Interviewer: Oily side chains gain from being buried, while charged ones need water or a partner. How does a binder handle a site that mixes the two, as this DUF5076 domain-containing protein from Pandoraea does?

The target sequence is: MHECPIPDSVMYDEDAVEMLRVWTADQTMYCSMKIGMYQESKLLSEEAIWGVILADVARQVSTTLQQNYPRTDTDSLTLVRDHFLQELSTPTAIPSDSASQQHH

The starting nanobody is: QVQLVETGGGLVQAGGSLRLSCAASGNIDSNWVMGWFRQAPGKQRELVAAIGGRETIYYADSVKGRFTISRDNTKGSVYLQMNSLKPEDTAVYYCAAENLYRPFSGSTYWGRGTQVTVSS

A model of the two together, with the target as the first chain:
Amino acid sequence: MHECPIPDSVMYDEDAVEMLRVWTADQTMYCSMKIGMYQESKLLSEEAIWGVILADVARQVSTTLQQNYPRTDTDSLTLVRDHFLQELSTPTAIPSDSASQQHH
Amino acid sequence: QVQLVETGGGLVQAGGSLRLSCAASGNIDSNWVMGWFRQAPGKQRELVAAIGGRETIYYADSVKGRFTISRDNTKGSVYLQMNSLKPEDTAVYYCAAENLYRPFSGSTYWGRGTQVTVSS
Repeated sequence: MHECPIPDSVMYDEDAVEMLRVWTADQTMYCSMKIGMYQESKLLSEEAIWGVILADVARQVSTTLQQNYPRTDTDSLTLVRDHFLQELSTPTAIPSDSASQQHH
Repeated sequence: QVQLVETGGGLVQAGGSLRLSCAASGNIDSNWVMGWFRQAPGKQRELVAAIGGRETIYYADSVKGRFTISRDNTKGSVYLQMNSLKPEDTAVYYCAAENLYRPFSGSTYWGRGTQVTVSS
């Protein structure tokens, strides 16, 4: 089992929350997520907030890709975004065995 | 800690316009959502408009096409342009802010409000 390290900034914040965990295993993807954490928000729906979270992940992935494996033709974020939107356009199969947790 | 101060309220005739401003103290950045609520006498406080760091997120149906929310991240300010005002828009308008990455602290920061009065 090879898990990503916990970032140092997270380890020293007693209010830190792990919102999403993604694994590749058994030739597929599994994830667990905290759903319900934003039901008390006054300004945004939880769907909108998850949209923001996923976009920030895409930006961080893209920034790291560009820094470590720079491209000269197009930027990494444009590629990540275009493929993400393309995949969302495909009709979904029944989701694999994924778990979610309720907000306490 | 965040402090919010609203300005721009006042008395205006129906059909007129007002621009509300909200200045934020503290480190408001794109990780914050800001918005405007209003509360008329005897009614519950309702969300009017909200904006994230990069895009507009919400308008109440009663204000769509008449109100525009905007944001200046360099000043930490949010604005509400209110056009074609109606007497039913009369309320105290409150600026609000929430940090997207603090779900447990979930506290909404509120300004003290600014009165908007629309006469017929």

Designer: We can compare substitutions, numbering each chain sequentially rather than by an antibody scheme. The structures are modeled, and the effects on binding are estimates that no experiment has checked.

Interviewer: The first round is V33R/R54K/L100R/T108G. Binder Val33 lies against target Leu43 and Leu44, Arg54 pairs with target Asp56, Leu100 meets target Ile49 and Val52, and Thr108 grazes target Lys42. Is the result a better or a worse binder?

Designer: A far worse one, as predicted, with no reliable placement on the target. The likely trouble is putting charged arginines where hydrocarbon meets hydrocarbon.

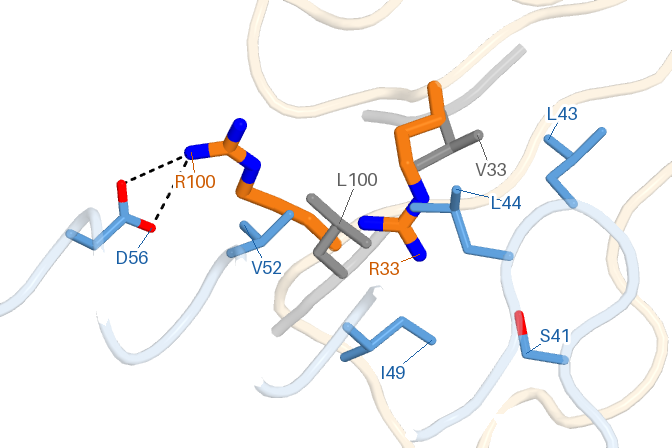
L100R and V33R near target Leu43, Leu44, Ile49 and Val52, with old side chains gray, new ones orange and target residues blue. These views use one predicted model apiece and draw its polar contacts as dashes; a bond that most other predictions lack is treated as absent in the text.

Interviewer: Next is A97S/L100M/F104G/T108M. Binder Ala97 grazes target Leu43, Leu100 hydrogen-bonds through its backbone to target Tyr38, and Phe104 rests on target Met37 and His103. True or false: this strengthens binding?

Designer: False; predicted binding weakens. Met100 keeps target Val52 but loses Ile49 and the hydrogen bond, and Gly104 holds nothing. Met108 gains contact with target Lys42 and Leu43, apparently too little to compensate.

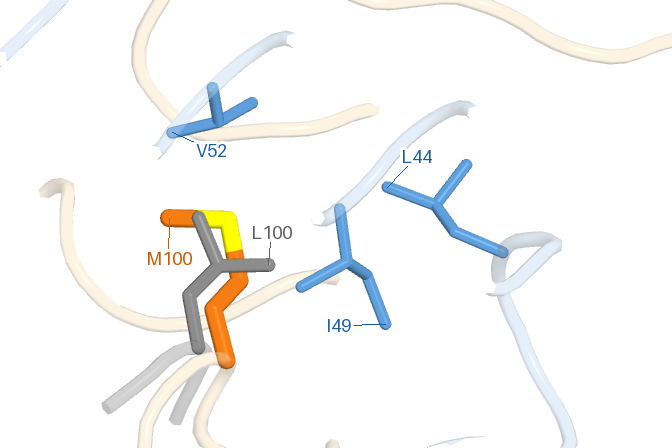
L100M beside target Leu44, Ile49 and Val52.

Interviewer: Take A50V/F104K/S105N/G106L. Binder Ala50 touches target Leu43 and Phe104 lies on target Met37, while Ser105 and Gly106 have no steady partners. How does it stack up against the running best?

Designer: Ahead in the predictions, so it becomes the running best. Lys104 forms a salt bridge with target Asp15, which Asn105 brushes. Leu106 covers target Tyr38 and Ser41, and Val50 adds target Leu44. Pairing a charge and burying more surface could both help, but their shares cannot be separated.

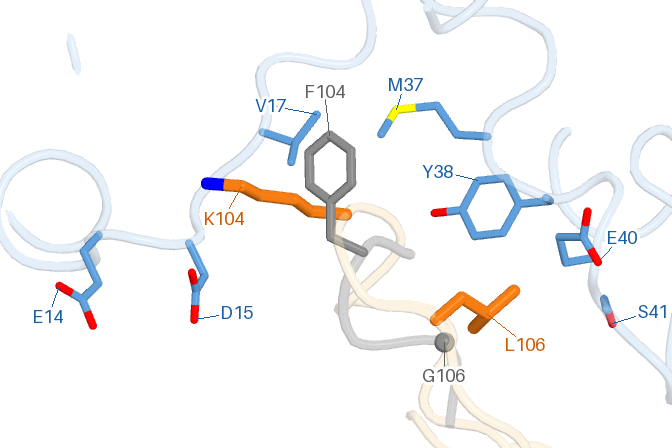
F104K and G106L near target Asp15, Met37, Tyr38 and Ser41.

Interviewer: Consider D29N/V50A/L100I. Binder Asp29 has no partner, Val50 spans target Leu43 and Leu44, and Leu100's side chain now meets just target Ile49. In which direction does binding move?

Designer: Nowhere much in the model, so the running best stands. Ile100 reaches target Val52 as well as Ile49, while Ala50 gives up target Leu44. The gain and loss may cancel.

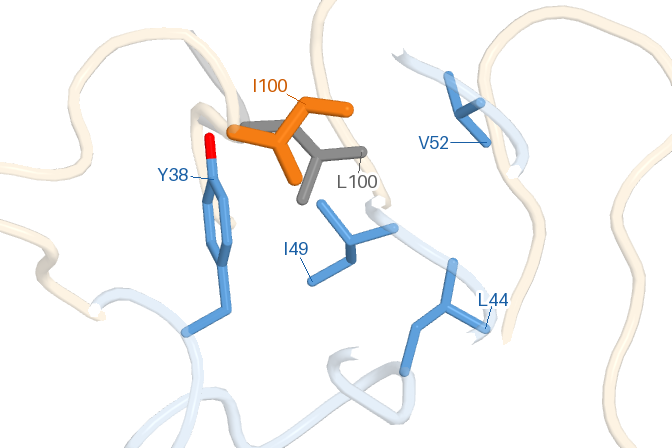
L100I among target Tyr38, Leu44, Ile49 and Val52.

Interviewer: Give me a call on G52T/I57A/L100I. Binder Gly52 makes no steady contact, Ile57 leans on target Leu44, and Leu100 on target Ile49. Keep, cut or indifferent?

Designer: Keep; predicted binding improves, making this the running best. Binder Thr52 and Ile100 both reach target Val52. Ala57 lets go of target Leu44, but binder Tyr58 takes it up, and Tyr101 gains target Ile53. Fuller coverage of the helix is a plausible reason, though isoleucine also appeared in the preceding level result.

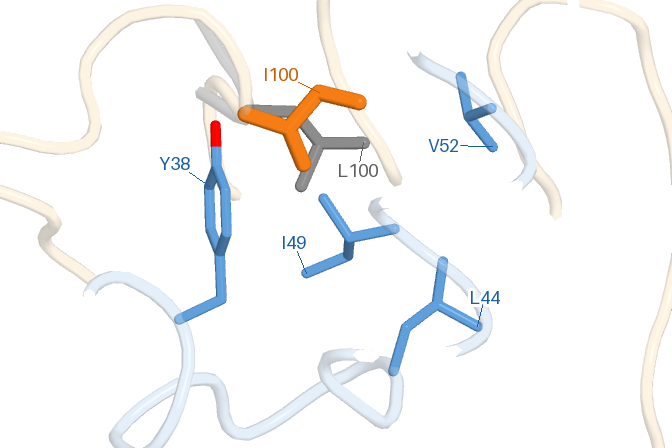
L100I with target Tyr38, Leu44, Ile49 and Val52.

Interviewer: Now V50A/Y101M/R102N. Binder Val50 touches target Leu43 and Leu44, Tyr101 hydrogen-bonds to target Asp56, and Arg102 pairs with target Asp13. Better binder or worse?

Designer: Neither; the prediction is comparable, and nothing carries forward. Both polar links and Val50's hold on target Leu44 go, but binder Lys104 and Asn105 gain hydrogen bonds to the target's Glu14 backbone and Asp15. The acidic loop seems to accept alternative partners.

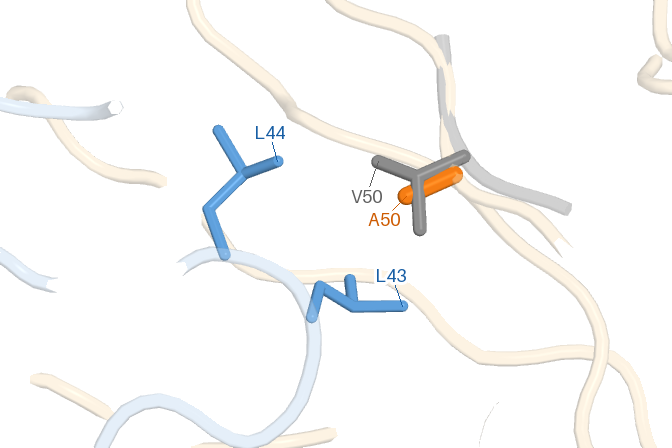
V50A beside target Leu43 and Leu44.

Interviewer: Then comes V50M/I100W/N105I. Binder Val50 sits on the target's leucine pair, Ile100 on target Ile49 and Val52, and Asn105 brushes target Asp15. True or false: binding strengthens?

Designer: False; it is predicted to be much weaker. Trp100 adds packing with target Tyr38 and Leu44, yet Met50 loses target Leu43, and binder Val33 and Tyr101 shed contacts too. The bulkier side chains may push their neighbors out of place.

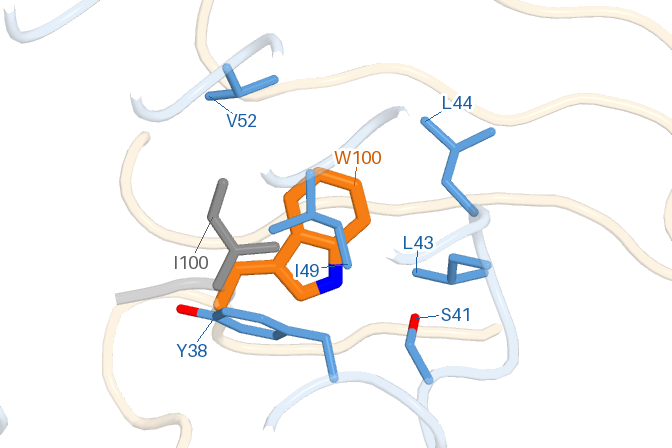
I100W among target Tyr38, Leu44, Ile49 and Val52.

Interviewer: How does Y58F/R102W/T108N compare with the running best? Binder Tyr58 rests on target Leu44, Arg102 pairs with target Asp13, and Thr108 lies along target Lys42.

Designer: It falls behind in the model. Phe58 keeps its contact, but Trp102 only skims target Asp15, and Asn108 loosens from target Lys42. Both losses may matter, since giving up that salt bridge was tolerated when other polar bonds replaced it.

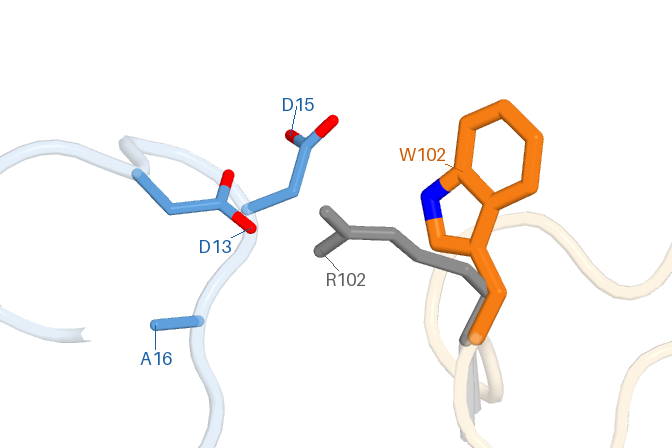
R102W near target Asp13, Asp15 and Ala16.

Interviewer: Try G35N/E98N/L106Y. Binder Gly35 grazes target Leu43, Glu98 hydrogen-bonds to target Ser41 and the Lys42 backbone, and Leu106 covers target Tyr38 and Ser41. Which way does binding go?

Designer: Sharply downward, by prediction. Tyr106 keeps the same partners, but the shorter Asn98 makes neither hydrogen bond. Asn35 presses on target Leu43 as binder Val33 and Val50 lose it, suggesting crowding on top of a lost polar anchor.

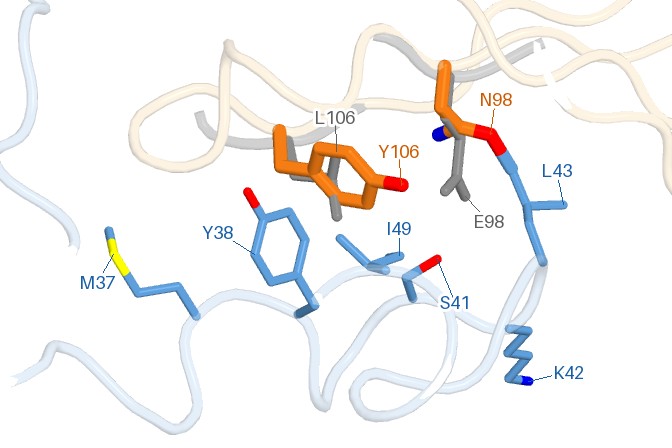
L106Y and E98N near target Tyr38, Ser41, Lys42 and Leu43.

Interviewer: What about Y58N/I100V/T108I? Binder Tyr58 touches target Leu44, Ile100 spans target Ile49 and Val52, and Thr108 meets target Lys42. Keep, cut or indifferent?

Designer: Cut; modeled binding worsens. Asn58 loses its partner, and Val100, a carbon shorter, misses target Val52. Ile108 stays on target Lys42, but binder Trp110 slips off it. Thinner packing is a possible cause, though no single substitution can be blamed.

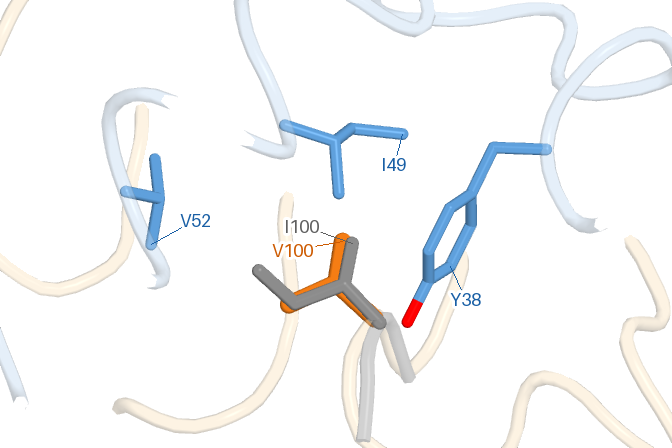
I100V beside target Tyr38, Ile49 and Val52.

Interviewer: Please assess R54I/E98R/R102F/K104G. Binder Arg54 lies against the like-charged target Arg59, Glu98 bonds to target Ser41 and Lys42, and Arg102 and Lys104 pair with target Asp13 and Asp15. Better or worse?

Designer: Far worse in the prediction, which finds no trustworthy binding arrangement. Reversing the charge at 98 while removing both partners of the acidic loop probably outweighs any relief from repulsion at 54.

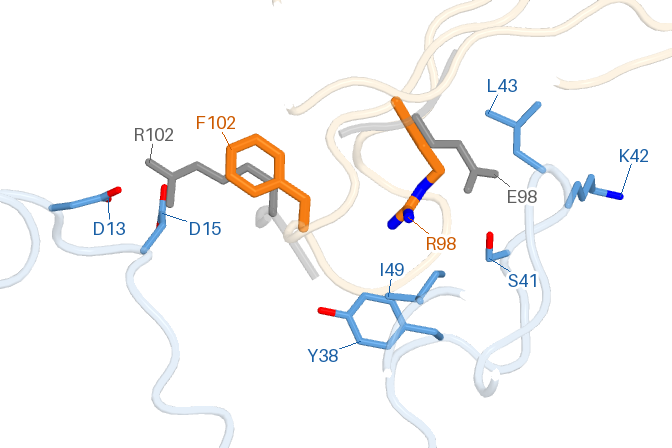
E98R and R102F near target Asp13, Asp15, Ser41 and Lys42.

Interviewer: Here is V33L/A97V/K104V. Binder Val33 covers target Leu43 and Leu44, Ala97 grazes that same Leu43, and Lys104 pairs with target Asp15. True or false: binding improves?

Designer: False; computed binding is essentially unchanged, and the running best stays. Val104 loses the salt bridge and Val97 adds little, but Leu33 extends to target Ile49. Extra nonpolar burial may offset the missing charge pair.

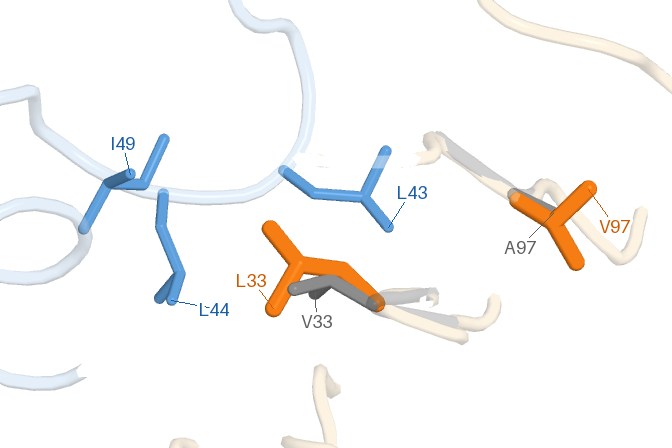
V33L and A97V near target Leu43, Leu44 and Ile49.

Interviewer: Where does M34I/P103F/T108K stand against the running best? Binder Met34 skims target Leu43, Pro103 nestles against target Val17, Met37 and Tyr38, and Thr108 meets target Lys42.

Designer: Behind it, according to the model. Ile34 changes little and Phe103 adds target Met19, but Lys108 loses contact with target Lys42. Like charges may repel there, and proline's rigidity may be worth more than a larger ring.

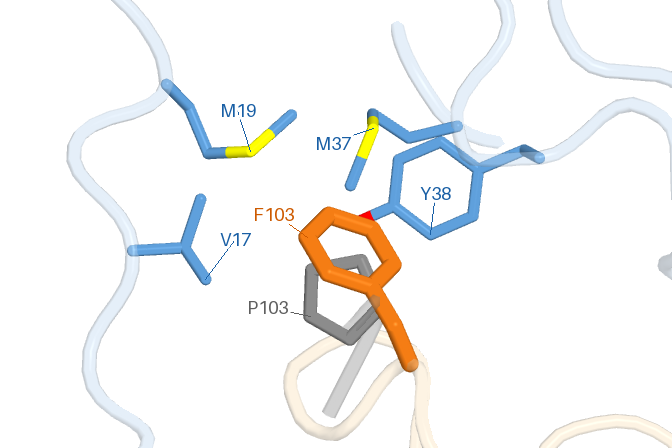
P103F among target Val17, Met19, Met37 and Tyr38.

Interviewer: Next, E98L/I100Q/N105H/L106M. Binder Glu98 bonds to target Ser41 and Lys42, Ile100 covers target Ile49 and Val52, Asn105 brushes target Asp15, and Leu106 covers target Tyr38 and Ser41. Up or down?

Designer: Predicted binding drops steeply. Leu98 cannot make the side-chain hydrogen bonds, Gln100 loses target Ile49, and Met106 loses target Ser41. His105 bonds to target Asp15, but binder Lys104's salt bridge goes. Positions 98 and 100 each seem to have the polarity that would suit the other.

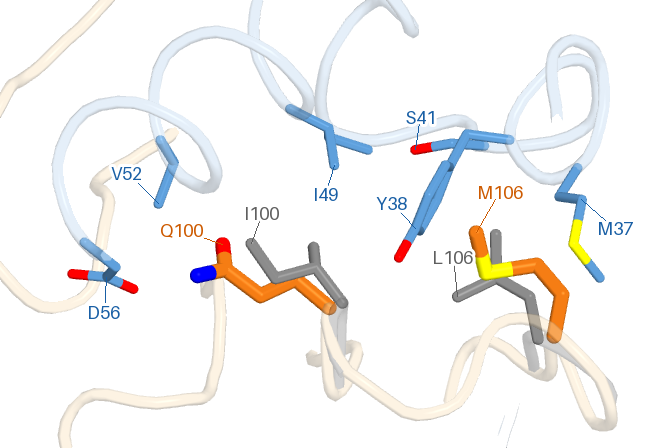
I100Q and L106M near target Tyr38, Ser41, Ile49 and Val52.

Interviewer: Your call on Y58S/R102I/P103A/T108G? In order, the old residues contact target Leu44, Asp13, the patch of Val17, Met37 and Tyr38, and Lys42.

Designer: Cut; the predicted loss is large. Ala103 only skims target Val17 and Met37, and the other new residues have no steady partners. So much is probably removed that the rest cannot compensate.

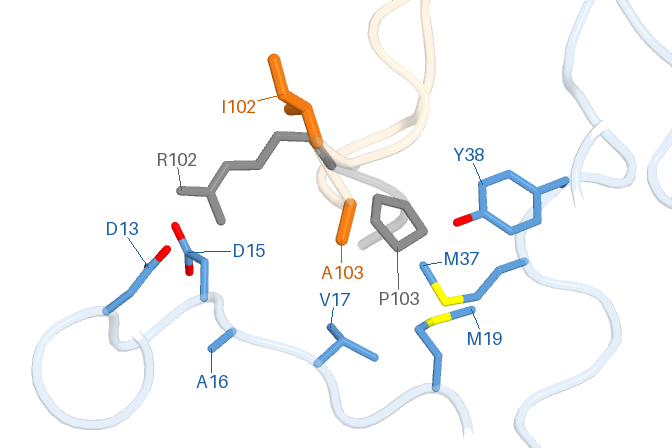
P103A and R102I near target Asp13, Val17, Met37 and Tyr38.

Interviewer: Now T52G/P103D/T108L. Binder Thr52 touches target Val52, Pro103 sits on the patch around target Met37, and Thr108 meets target Lys42. Does this make a better or a worse binder?

Designer: A much worse one in the model, with no dependable docked structure. My leading suspect is Asp103, which would put a negative charge on a nonpolar patch beside an acidic loop.

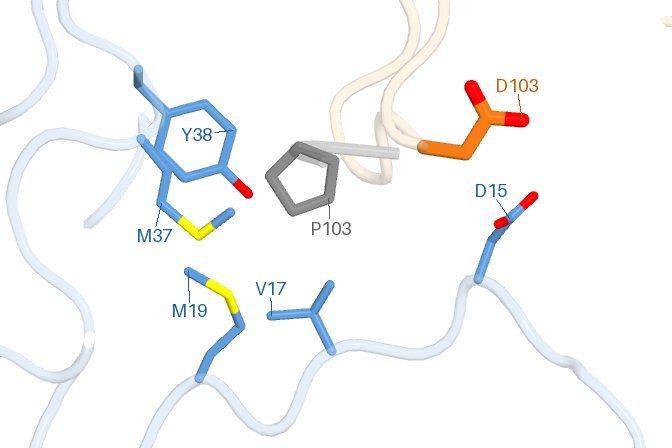
P103D, with the variant laid onto the earlier design's pose, near target Asp15, Val17, Met37 and Tyr38.

Interviewer: Take I100M/R102H/K104H. Binder Ile100 spans target Ile49 and Val52, while Arg102 and Lys104 pair with target Asp13 and Asp15. True or false: it binds more strongly?

Designer: False; binding is expected to weaken. Methionine again misses target Ile49. His102 finds no partner and His104 settles on target Val17. Histidine is mostly uncharged at neutral pH, which likely makes it a poor stand-in in a salt bridge.

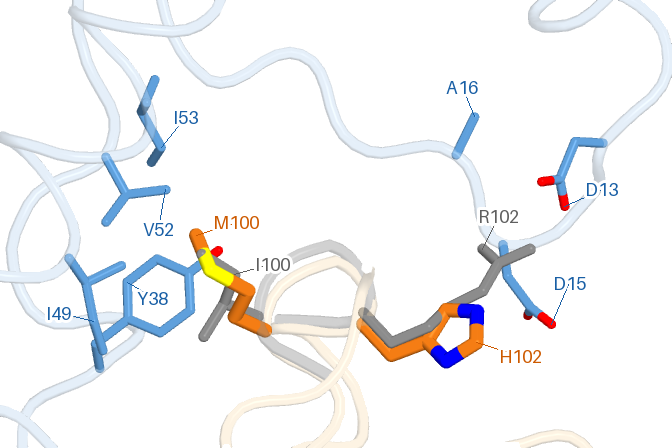
I100M and R102H near target Asp13, Asp15, Ile49 and Val52.

Interviewer: How does V50T/R102Y/T108V stack up? Binder Val50 lies on target Leu43 and Leu44, Arg102 pairs with target Asp13, and Thr108 meets target Lys42.

Designer: It trails the running best in the predictions. Thr50 gains a hydrogen bond to the target's Leu43 backbone, and Val108 reaches that leucine too. But Tyr102 merely rests on target Asp15, and the salt bridges from both 102 and 104 disappear, plausibly the greater cost.

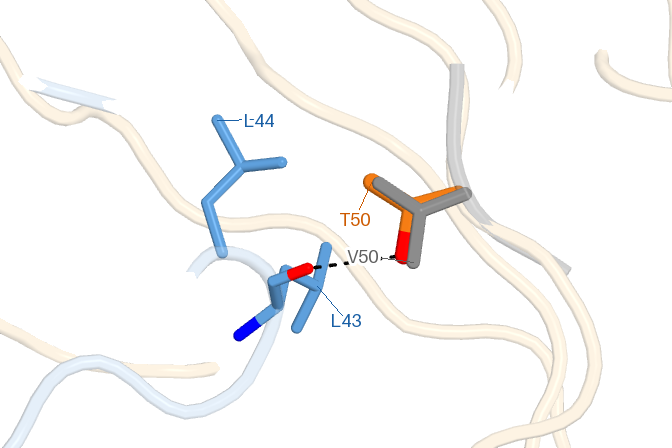
V50T beside target Leu43 and Leu44.

Interviewer: Consider N31S/Y58N/Y101M. Binder Asn31 has no steady partner, Tyr58 rests on target Leu44, and Tyr101 touches target Ile53 and hydrogen-bonds to target Asp56. In which direction does this push binding?

Designer: Upward, as computed, so it becomes the running best. None of the new residues holds the target steadily, so the contacts do not explain the gain. Both tyrosines appear dispensable, which suggests that the earlier setback involving Y58N owed more to I100V or T108I.

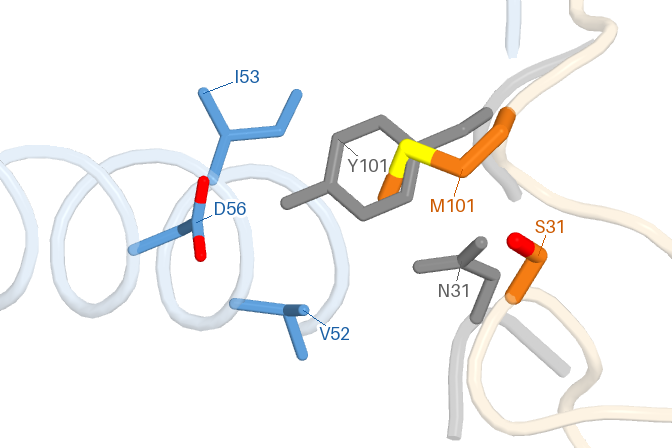
Y101M and N31S, shown with target Val52, Ile53 and Asp56.

Interviewer: Which design comes out best overall?

Designer: That one. It combines A50V/F104K/S105N/G106L, G52T/I57A/L100I and N31S/Y58N/Y101M, and is predicted to bind far better than the start, with a confidently modeled interface.

Its sequence is: QVQLVETGGGLVQAGGSLRLSCAASGNIDSSWVMGWFRQAPGKQRELVAVITGRETANYADSVKGRFTISRDNTKGSVYLQMNSLKPEDTAVYYCAAENIMRPKNLSTYWGRGTQVTVSS

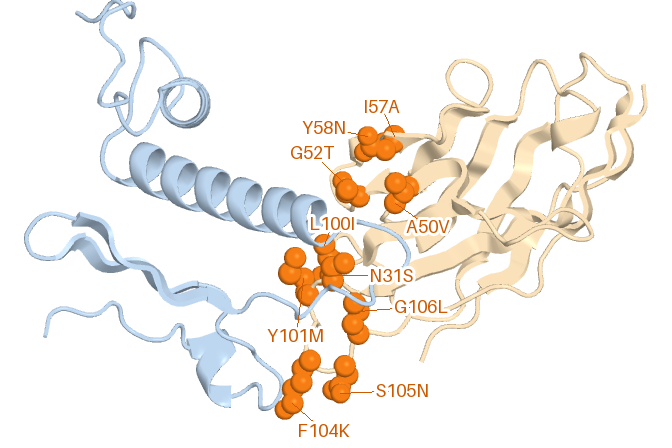
The whole final complex, with the target pale blue, the binder pale orange and side chains that differ from the start as orange spheres.

Interviewer: So what does this target want from a binder?

Designer: With the caution that substitutions always came in groups, the predictions favor moderately sized nonpolar side chains on its oily patches. Binder Val33 and Val50 cover target Leu43 and Leu44, though leucine at 33 and alanine at 50 appear tolerated. Ile100 spans target Ile49 and Val52 while its backbone bonds to target Tyr38. Pro103 fits target Val17, Met37 and Tyr38, and Leu106 covers target Tyr38 and Ser41.

On the polar side, they favor Glu98 bonding to target Ser41 and the Lys42 backbone, with binder Phe37, Thr108 and Trp110 lying along that lysine. Arg102 and Lys104 answer target Asp13 and Asp15; designs lacking one can stay level when other contacts form, but those lacking both fare worse.

They disfavor charges at 33, 100 or 103, tryptophan's bulk at 100, and replacing Glu98, Pro103 or Thr108. Extra contacts are no guarantee of better predicted binding, especially when they come at the expense of these.